Biochemist: What is the target, and where does the binder sit?

Structural biologist: It is a DUF937 domain-containing protein from Oscillatoriales cyanobacteria. The site is mostly helical and draws on both ends of the chain. All structures and outcomes here are computed, not measured.

Biochemist: The target sequence is: MGKMKLFLNIINAIDNPDQQGSMAQFETILNTVNQVATKRGIESDQMQEILTVLGRFLRPILQHQQRMIGEQPLENLIAQMTDAETTAATINLLISPQLYQQIVQGISQKTGISSNRLQGILPTILTAMMGLLYMGASKSGVSCSNSVLNAFIDRDAELVLGEVLQSTESFLNFS

The starting 79-residue minibinder is: MDEEEKEEFKKLFEKLKKYLRRYKEKKKKGEDSERDEKFANFLLRILVFFLAEMGEDYGDEEVKDFMEELKELAEEFKA

Computed backbone of the complex, before any changes:
């Protein structure tokens, strides 16, 4: 309930000149996920599971951080995590090492991908997910709530990008 | 589909109509319409996904109406 709200807010961010989102940014995010999957030999169903587990862990983490530090500081932290090199340097500000290892172990058990391989790709995947959330951020000089981030925090993460792509392919084969 | 979801679906549906209309206008004028085409196609796929997820509500007449309208737009888009 509210799965459409996340997608609607992403589409609105692409369409709204006062928000960071654009079609070019969205395409860049999709290409990043596709490129890491191809380069690292990650199959479509494995990538969907990675994105699902990450989304389910991220929602309560981001919700807690928003309550603790406020909306604007959280948005600034997300902005720092939209570049893979910056994400690697700042990941511990958002996800404790113990929780990060729990996430890695959880994905490894579900996908069969080794923990070492996952640790090599997760910063890039996290960067892509943060890029999606950053699409709802206000541009400089505009003060408004990040509608994409808020929709993600308030909703089930089942509408993560990988799940949408998988379901869309399946449905296109029906009349 | 509850009333909030129906309202959200209608908003996405209006976005699809907007970009499909812009695509057709640009194509008629011979202008670059590729971006509008890609965005309309993306919105169509998202709306199809949501209807498939809500398909368990087969008795809802408004959902059936959305499905029929979406099929008409998909055919018009291909024309």
């Amino acid at each position: 309930m509210g799965k459409m709200k996340l997608f609607l807010n992403i589409i609105n961010a692409i369409d709204n000149p006062d928000q960071q989102g654009s079609m070019a940014q969205f395409e860049t995010i999709l290409n990043t996920v596709n490129q890491v999957a191809t380069k690292r030999g990650i199959e479509s169903d494995q990538m969907q599971e990675i994105l699902t587990v990450l989304g389910r862990f991220l929602r309560p983490i981001l919700q807690h951080q928003q309550r603790m530090i406020g909306e604007q500081p959280l948005e600034n932290l997300i902005a720092q995590m939209t570049d893979a090199e910056t994400t690697a340097a700042t990941i511990n500000l958002l996800i404790s090492p113990q929780l990060y290892q729990q996430i890695v172990q959880g994905i490894s058990q579900k996908t069969g991908i080794s923990s070492n391989r996952l640790q090599g790709i997760l910063p890039t995947i996290l960067t892509a997910m943060m890029g999606l959330l950053y699409m709802g951020a206000s541009k400089s000089g505009v003060s408004c709530s990040n509608s994409v981030l808020n929709a993600f925090i308030d909703r089930d993460a089942e509408l993560v990008l990988g799940e949408v792509l998988q379901s869309t392919e399946s449905f296109l084969n029906f009349s | 589909m509850d009333e909030e979801e129906k309202e959200e679906f209608k908003k996405l549906f209006e976005k699809l109509k907007k970009y499909l209309r812009r695509y057709k206008e640009k194509k008629k004028k011979g202008e670059d319409s590729e971006r509008d085409e890609k965005f309309a196609n993306f919105l169509l796929r998202i709306l199809v996904f949501f209807l498939a997820e809500m398909g368990e509500d087969y008795g809802d007449e408004e959902v059936k109406d959305f499905m029929e309208e979406l099929k008409e737009l998909a055919e018009e888009f291909k024309a």

How do they meet?

Structural biologist: The binder's first two helices cover a greasy patch including the target's Met4, Phe7, Leu8, Ile11 and Phe26, bordered by its charged Lys3, Asp15 and Glu27.

Biochemist: After swapping the binder's glutamate 5 to lysine, lysine 15 to arginine and glutamate 53 to isoleucine, how well does it bind?

Structural biologist: Probably far less well. Glu5 originally lies against the target's Met4, Lys15 pairs with its Asp15, and Glu53 with its Lys3. The variant cannot be placed reliably, and no single swap can be blamed.

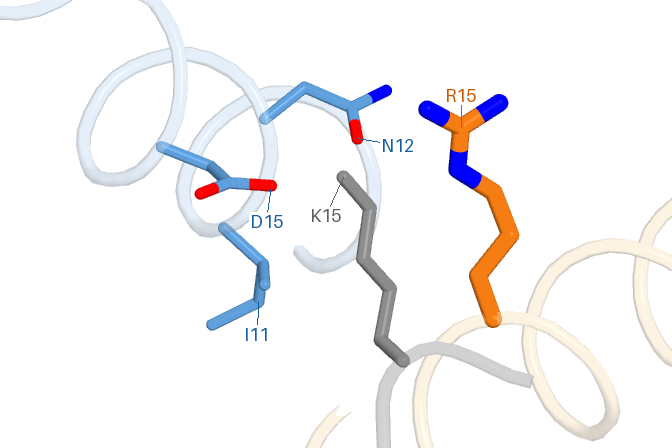
Lysine 15 to arginine overlaid on the earlier pose, with the old side chain gray, the new orange, and target Ile11, Asn12 and Asp15 blue. Dashes in these pictures mark polar contacts in a single prediction; only those that persist from model to model count as bonds in the text.

Biochemist: Good or bad for binding: lysine 15 to leucine with phenylalanine 42 to isoleucine?

Structural biologist: Bad, by prediction. Leu15 gives up lysine's bonds to the target's Asn12 and Asp15 and only grazes its Ile11. Ile42 keeps the target's Phe26 and adds Phe7, but the binder shifts and its Phe50 loses that same ring. The starting design remains the current lead.

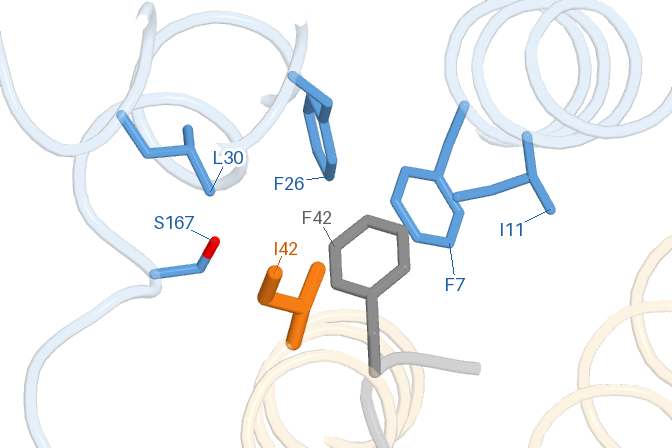
Phenylalanine 42 to isoleucine, near target Phe7, Ile11 and Phe26.

Biochemist: Could glutamate 53 to tryptophan give a tighter hold?

Structural biologist: No, a much looser hold is predicted, with no dependable placement. A bulky neutral ring cannot replace the salt bridge to the target's Lys3, which suggests that charge pair helps position the binder.

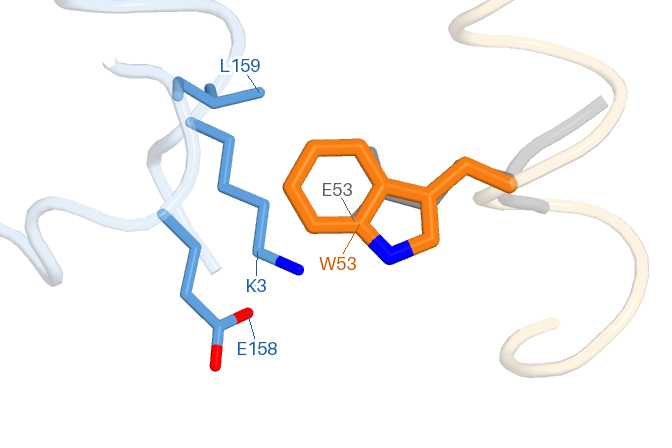
Glutamate 53 to tryptophan overlaid on the earlier pose, near target Lys3, Glu158 and Leu159.

Biochemist: Briefly: phenylalanine 9 to leucine, isoleucine 46 to glycine, valine 48 to glycine, and binding?

Structural biologist: They improve it in the prediction, making this the current lead. Leu9 keeps the target's Met4, Gly46 only brushes the Phe7 that isoleucine leaned on, and Gly48 lets go of Phe171. Meanwhile the binder's Leu12 reaches the target's Phe7. Less bulk may let the helices settle better, though the swaps are not separated.

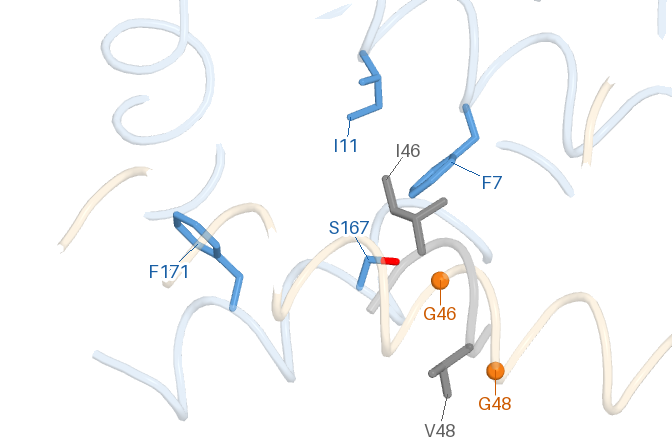
Isoleucine 46 to glycine and valine 48 to glycine, near target Phe7, Ser167 and Phe171.

Biochemist: Suppose I order the arginine 45 to alanine variant. Is it better or worse than the current lead?

Structural biologist: Neither; predicted binding is about the same, so it is not kept. Arginine's hydrogen bond to the target's Ser170 gives way to a nonpolar contact with Phe171, perhaps an even trade.

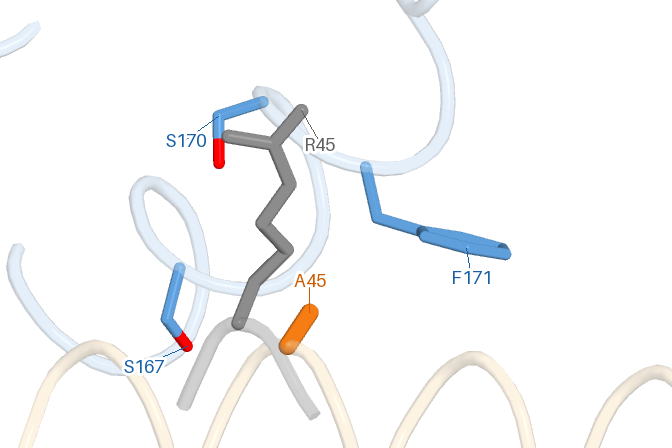
Arginine 45 to alanine, near target Ser167, Ser170 and Phe171.

Biochemist: How does lysine 15 to leucine look on its own?

Structural biologist: Promising: modelled binding improves, and this becomes the current lead. Leucine simply rests against the target's Asp15, surrendering the salt bridge and the hydrogen bond to Asn12. Elsewhere, the binder's Glu4 pairs with the target's Arg155, and Glu8 meets its Leu8. Leucine may suit the edge of the greasy patch, although the earlier loss alongside Ile42 suggests context matters.

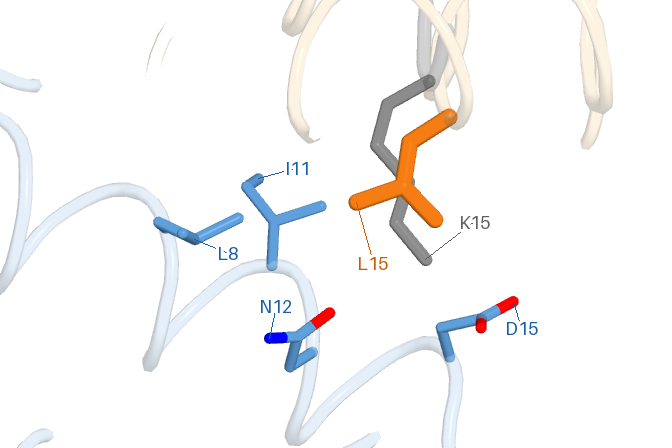
Lysine 15 to leucine, near target Leu8, Ile11, Asn12 and Asp15.

Biochemist: After lysine 38 to methionine, phenylalanine 42 to leucine and glycine 48 to methionine, how well does it bind?

Structural biologist: Probably less well, so the lead stands. Met38 trades a salt bridge with the target's Glu27 for contact with Met23 and Phe171. Leu42 keeps most of phenylalanine's partners, and position 48 still finds none. Losing the charge pair is one plausible cost.

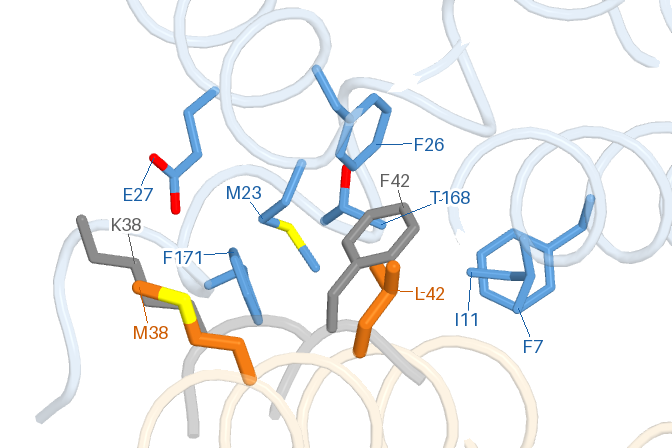
Phenylalanine 42 to leucine and lysine 38 to methionine, near target Phe7, Met23, Phe26 and Glu27.

Biochemist: Good or bad: glutamate 4 to aspartate, leucine 12 to lysine and tyrosine 19 to arginine?

Structural biologist: Very bad, as computed, with no trustworthy arrangement of the complex. In the lead, Glu4 pairs with the target's Lys5 and Arg155, Tyr19 hydrogen-bonds to its Asp15, and Leu12 nestles among its Met4, Phe7 and Leu8. Burying lysine's charge there is my main suspect, but it is not isolated.

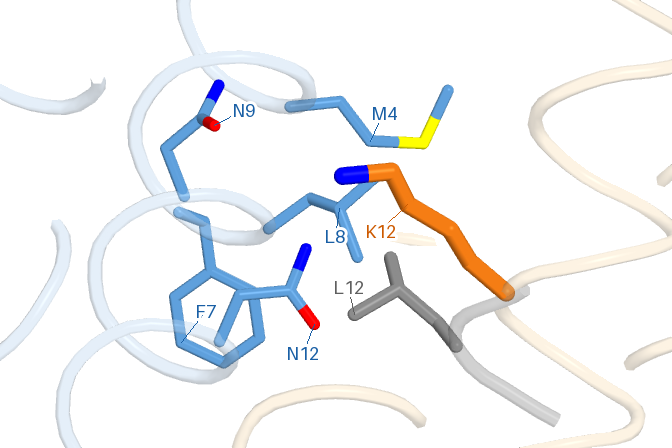
Leucine 12 to lysine overlaid on the earlier pose, near target Met4, Phe7 and Leu8.

Biochemist: Could leucine 43 to glutamate, glycine 48 to alanine and glutamate 53 to tryptophan tighten the hold?

Structural biologist: No, the expected hold is far looser. Glu43 puts a charge against the target's greasy Ile11, where leucine sat, while Ala48 stays unengaged. Trp53 lies against the target's Lys3 and Leu159, forfeiting the salt bridge. The binder's Asp57 pairs with Lys3 instead, without rescuing the variant.

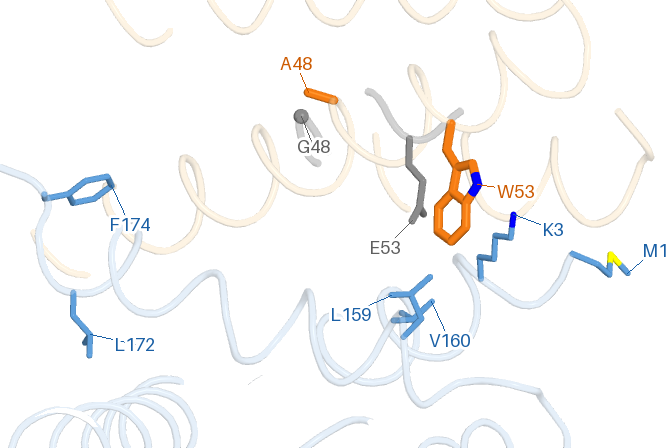
Glutamate 53 to tryptophan and glycine 48 to alanine, near target Lys3, Leu159 and Leu172.

Biochemist: Briefly: arginine 45 to glutamine and binding?

Structural biologist: No real effect is predicted, and the lead stays. Arginine here only skims the target's Ser167, and glutamine only skims Phe171, so little seems to be at stake.

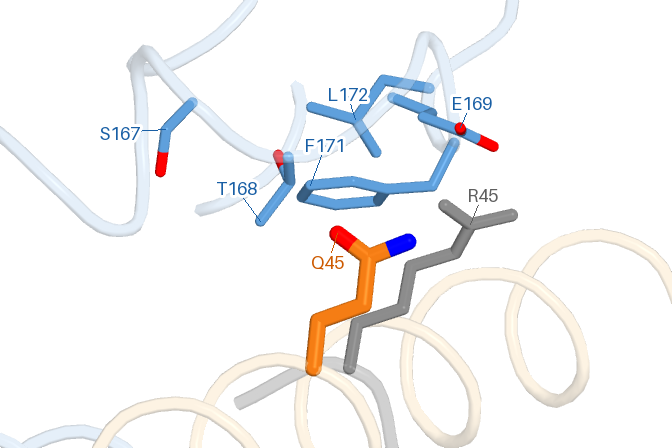
Arginine 45 to glutamine, near target Ser167, Thr168 and Phe171.

Biochemist: Would a variant with glutamate 4 to aspartate, phenylalanine 39 to methionine and phenylalanine 50 to leucine bind better or worse?

Structural biologist: Worse; predicted binding drops sharply. The shorter Asp4 loses the target's Lys5 and Arg155. Met39 still meets its Ile11, Ile14 and Met23, and Leu50 its Lys3, Met4 and Phe7. Without aromatic rings they may fill those spaces less well, but the contacts do not settle the cause.

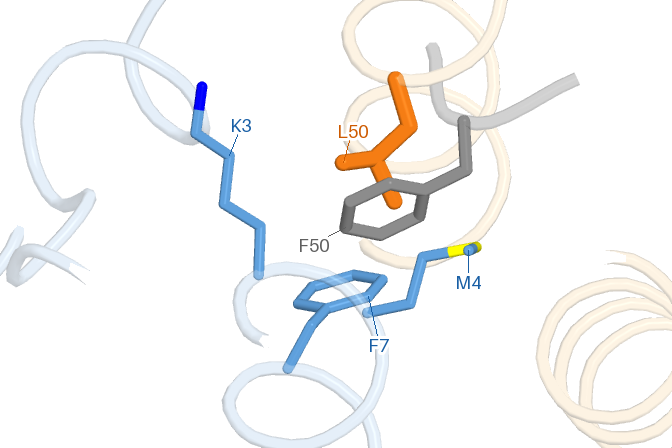
Phenylalanine 50 to leucine, near target Lys3, Met4 and Phe7.

Biochemist: How does leucine 44 to lysine look?

Structural biologist: Unremarkable, with modelled binding about unchanged, so it is left out. Neither side chain engages the target consistently. The binder's Glu4 loses the target's Arg155, suggesting that this bridge is dispensable.

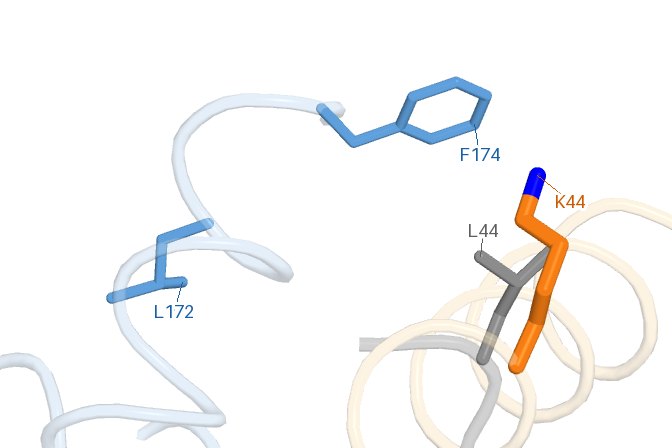
Leucine 44 to lysine, near target Leu172 and Phe174.

Biochemist: After lysine 18 to alanine, phenylalanine 50 to histidine and methionine 54 to isoleucine, how well does it bind?

Structural biologist: Probably far less well. Ala18 drops the salt bridge to the target's Asp15, and Ile54 no longer reaches its Met4. His50 keeps the target's Met4 and Phe7 but loses Lys3. A smaller, more polar ring may suit that greasy spot poorly, though any of these swaps could contribute.

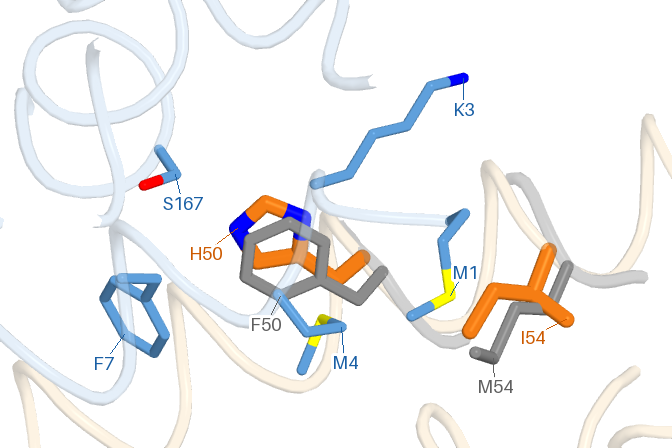
Phenylalanine 50 to histidine and methionine 54 to isoleucine, near target Lys3, Met4 and Phe7.

Biochemist: Good or bad: arginine 45 to alanine, now that the lead carries Leu15?

Structural biologist: Bad this time, according to the prediction. Both side chains merely brush the target's Ser167, so local contacts do not explain it. Farther off, the binder's Glu8 loses the target's Leu8, and Leu15 loses Asp15. The swap's effect seems to depend on its background.

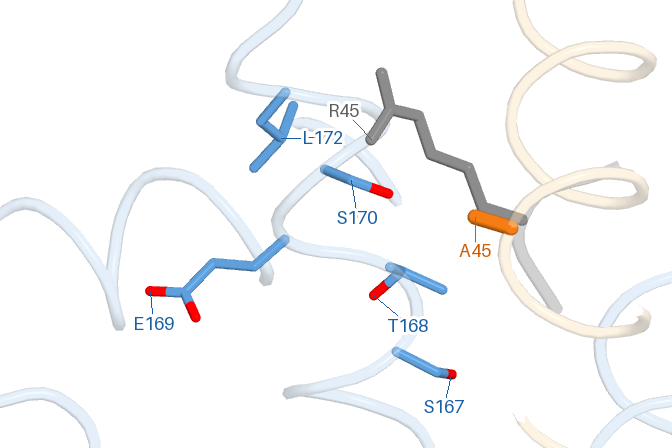
Arginine 45 to alanine, near target Ser167, Thr168 and Ser170.

Biochemist: Could glutamate 8 to tyrosine with phenylalanine 42 to isoleucine give a tighter hold?

Structural biologist: Yes, a tighter hold is predicted, and this becomes the current lead. Tyr8 meets the same target residues as glutamate, Met4, Lys5 and Leu8, perhaps covering them better with its ring. Ile42 keeps the target's Phe7 and Phe26 and gains Met23, leaving Ile11, Val164 and Thr168. The binder's Arg35 also pairs with the target's Asp15. Ile42 appeared in an earlier losing variant, so I cannot credit it alone.

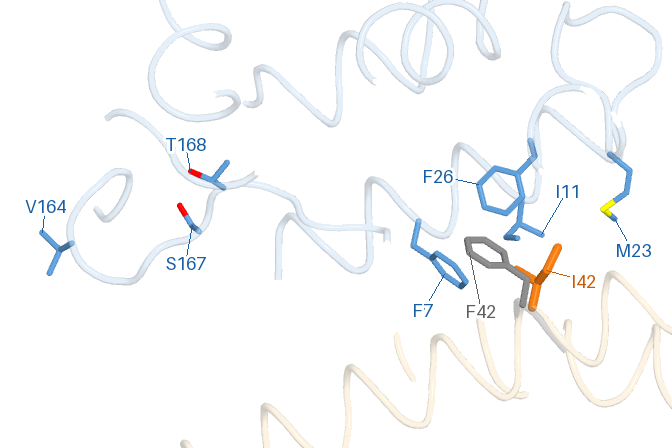
Phenylalanine 42 to isoleucine, near target Phe7, Met23 and Phe26.

Biochemist: Briefly: arginine 35 to histidine, phenylalanine 39 to leucine, alanine 52 to arginine, and binding?

Structural biologist: They improve computed binding, and all are carried forward. His35 hydrogen-bonds to the target's Asp15, while the binder's Arg22 takes over the salt bridge. Leu39 keeps the target's Ile14, Asp15 and Met23 but releases Ile11, which the binder's Leu43 regains. Position 52 stays clear of the target. The reshuffle may fit better, though the contributions cannot be separated.

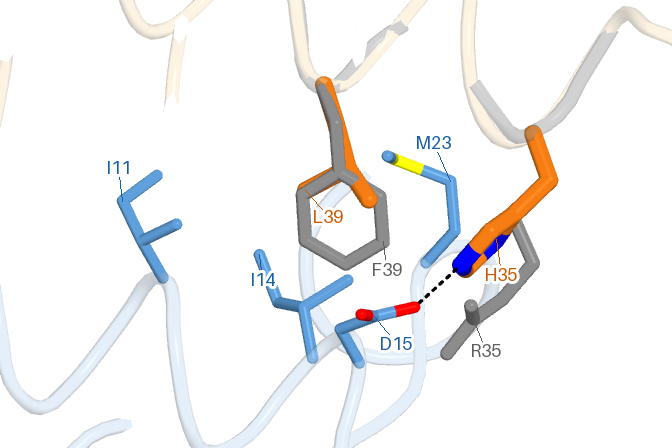
Phenylalanine 39 to leucine and arginine 35 to histidine, with the old binder overlaid on the new pose, near target Ile11, Ile14, Asp15 and Met23.

Biochemist: If I order alanine 74 to leucine, should I expect better or worse binding?

Structural biologist: Neither; expect about the same, so the lead holds. This position is on the binder's third helix, and neither side chain makes lasting contact with the target.

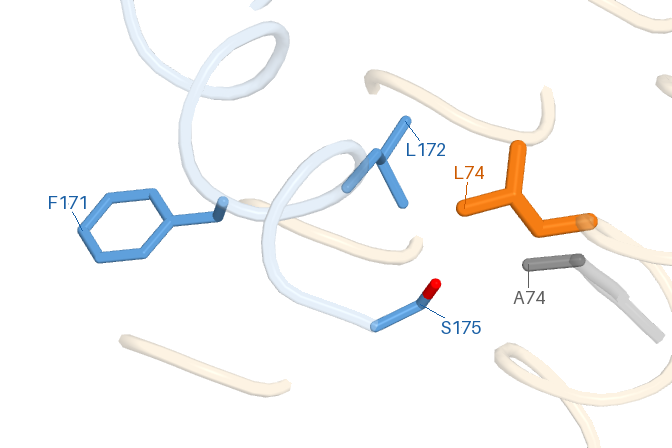
Alanine 74 to leucine, near target Phe171, Leu172 and Ser175.

Biochemist: How do glutamate 4 to threonine, lysine 18 to methionine and alanine 74 to valine look?

Structural biologist: Unremarkable, with predicted binding about level, so they are not kept. Thr4 touches the target's Met1 as glutamate does, and Val74 just grazes its Leu172. Met18 loses the salt bridge to the target's Asp15, perhaps tolerable because other binder residues serve that aspartate.

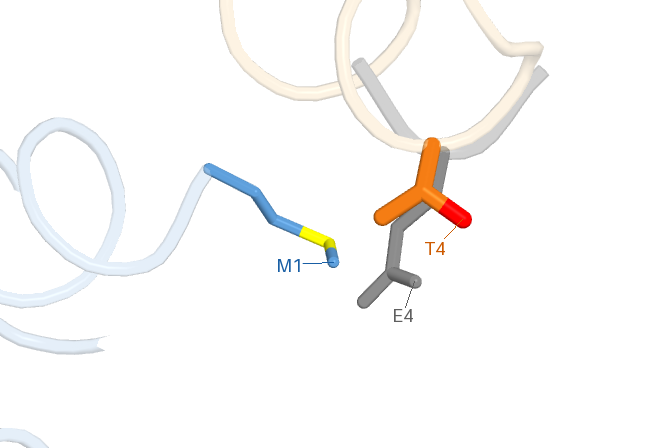
Glutamate 4 to threonine, near target Met1.

Biochemist: Which design is best overall?

Structural biologist: The current lead, carrying Tyr8, Leu9, Leu15, His35, Leu39, Ile42, Gly46, Gly48 and Arg52. It is predicted to bind far better than the start, with a confidently modelled interface.

Its sequence is: MDEEEKEYLKKLFELLKKYLRRYKEKKKKGEDSEHDEKLANILLRGLGFFLREMGEDYGDEEVKDFMEELKELAEEFKA

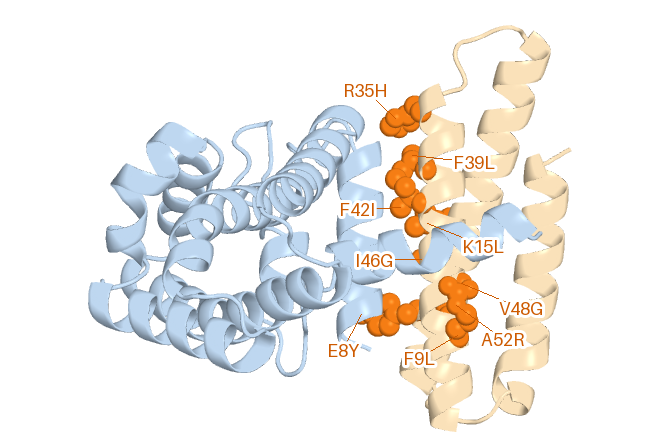
The final complex, with the target pale blue, the binder pale orange, and side chains that differ from the start as orange spheres.

Biochemist: So what does this target want from a binder?

Structural biologist: The predictions favor a nonpolar center with polar partners around it. The binder's Tyr8, Leu9, Leu12, Leu15, Phe50 and Met54 cover the target's Met4, Phe7 and Leu8. Its Leu39, Ile42 and Leu43 cover the target's Ile11, Ile14, Met23 and Phe26. More bulk is not always favored: the best design has glycines at 46 and 48.

At the rim, the clearest preference is for the binder's Glu53 opposite the target's Lys3. The best design also sets Lys38 against the target's Glu27, and hydrogen-bond donors such as Tyr19, Arg22 and His35 around its Asp15. Binder positions 44 and 74 seem tolerant.

The predictions argue against replacing Glu53 with a hydrophobic residue. Less firmly, since these swaps came in groups, they discourage charges at binder positions 12 and 43 and giving up Phe50.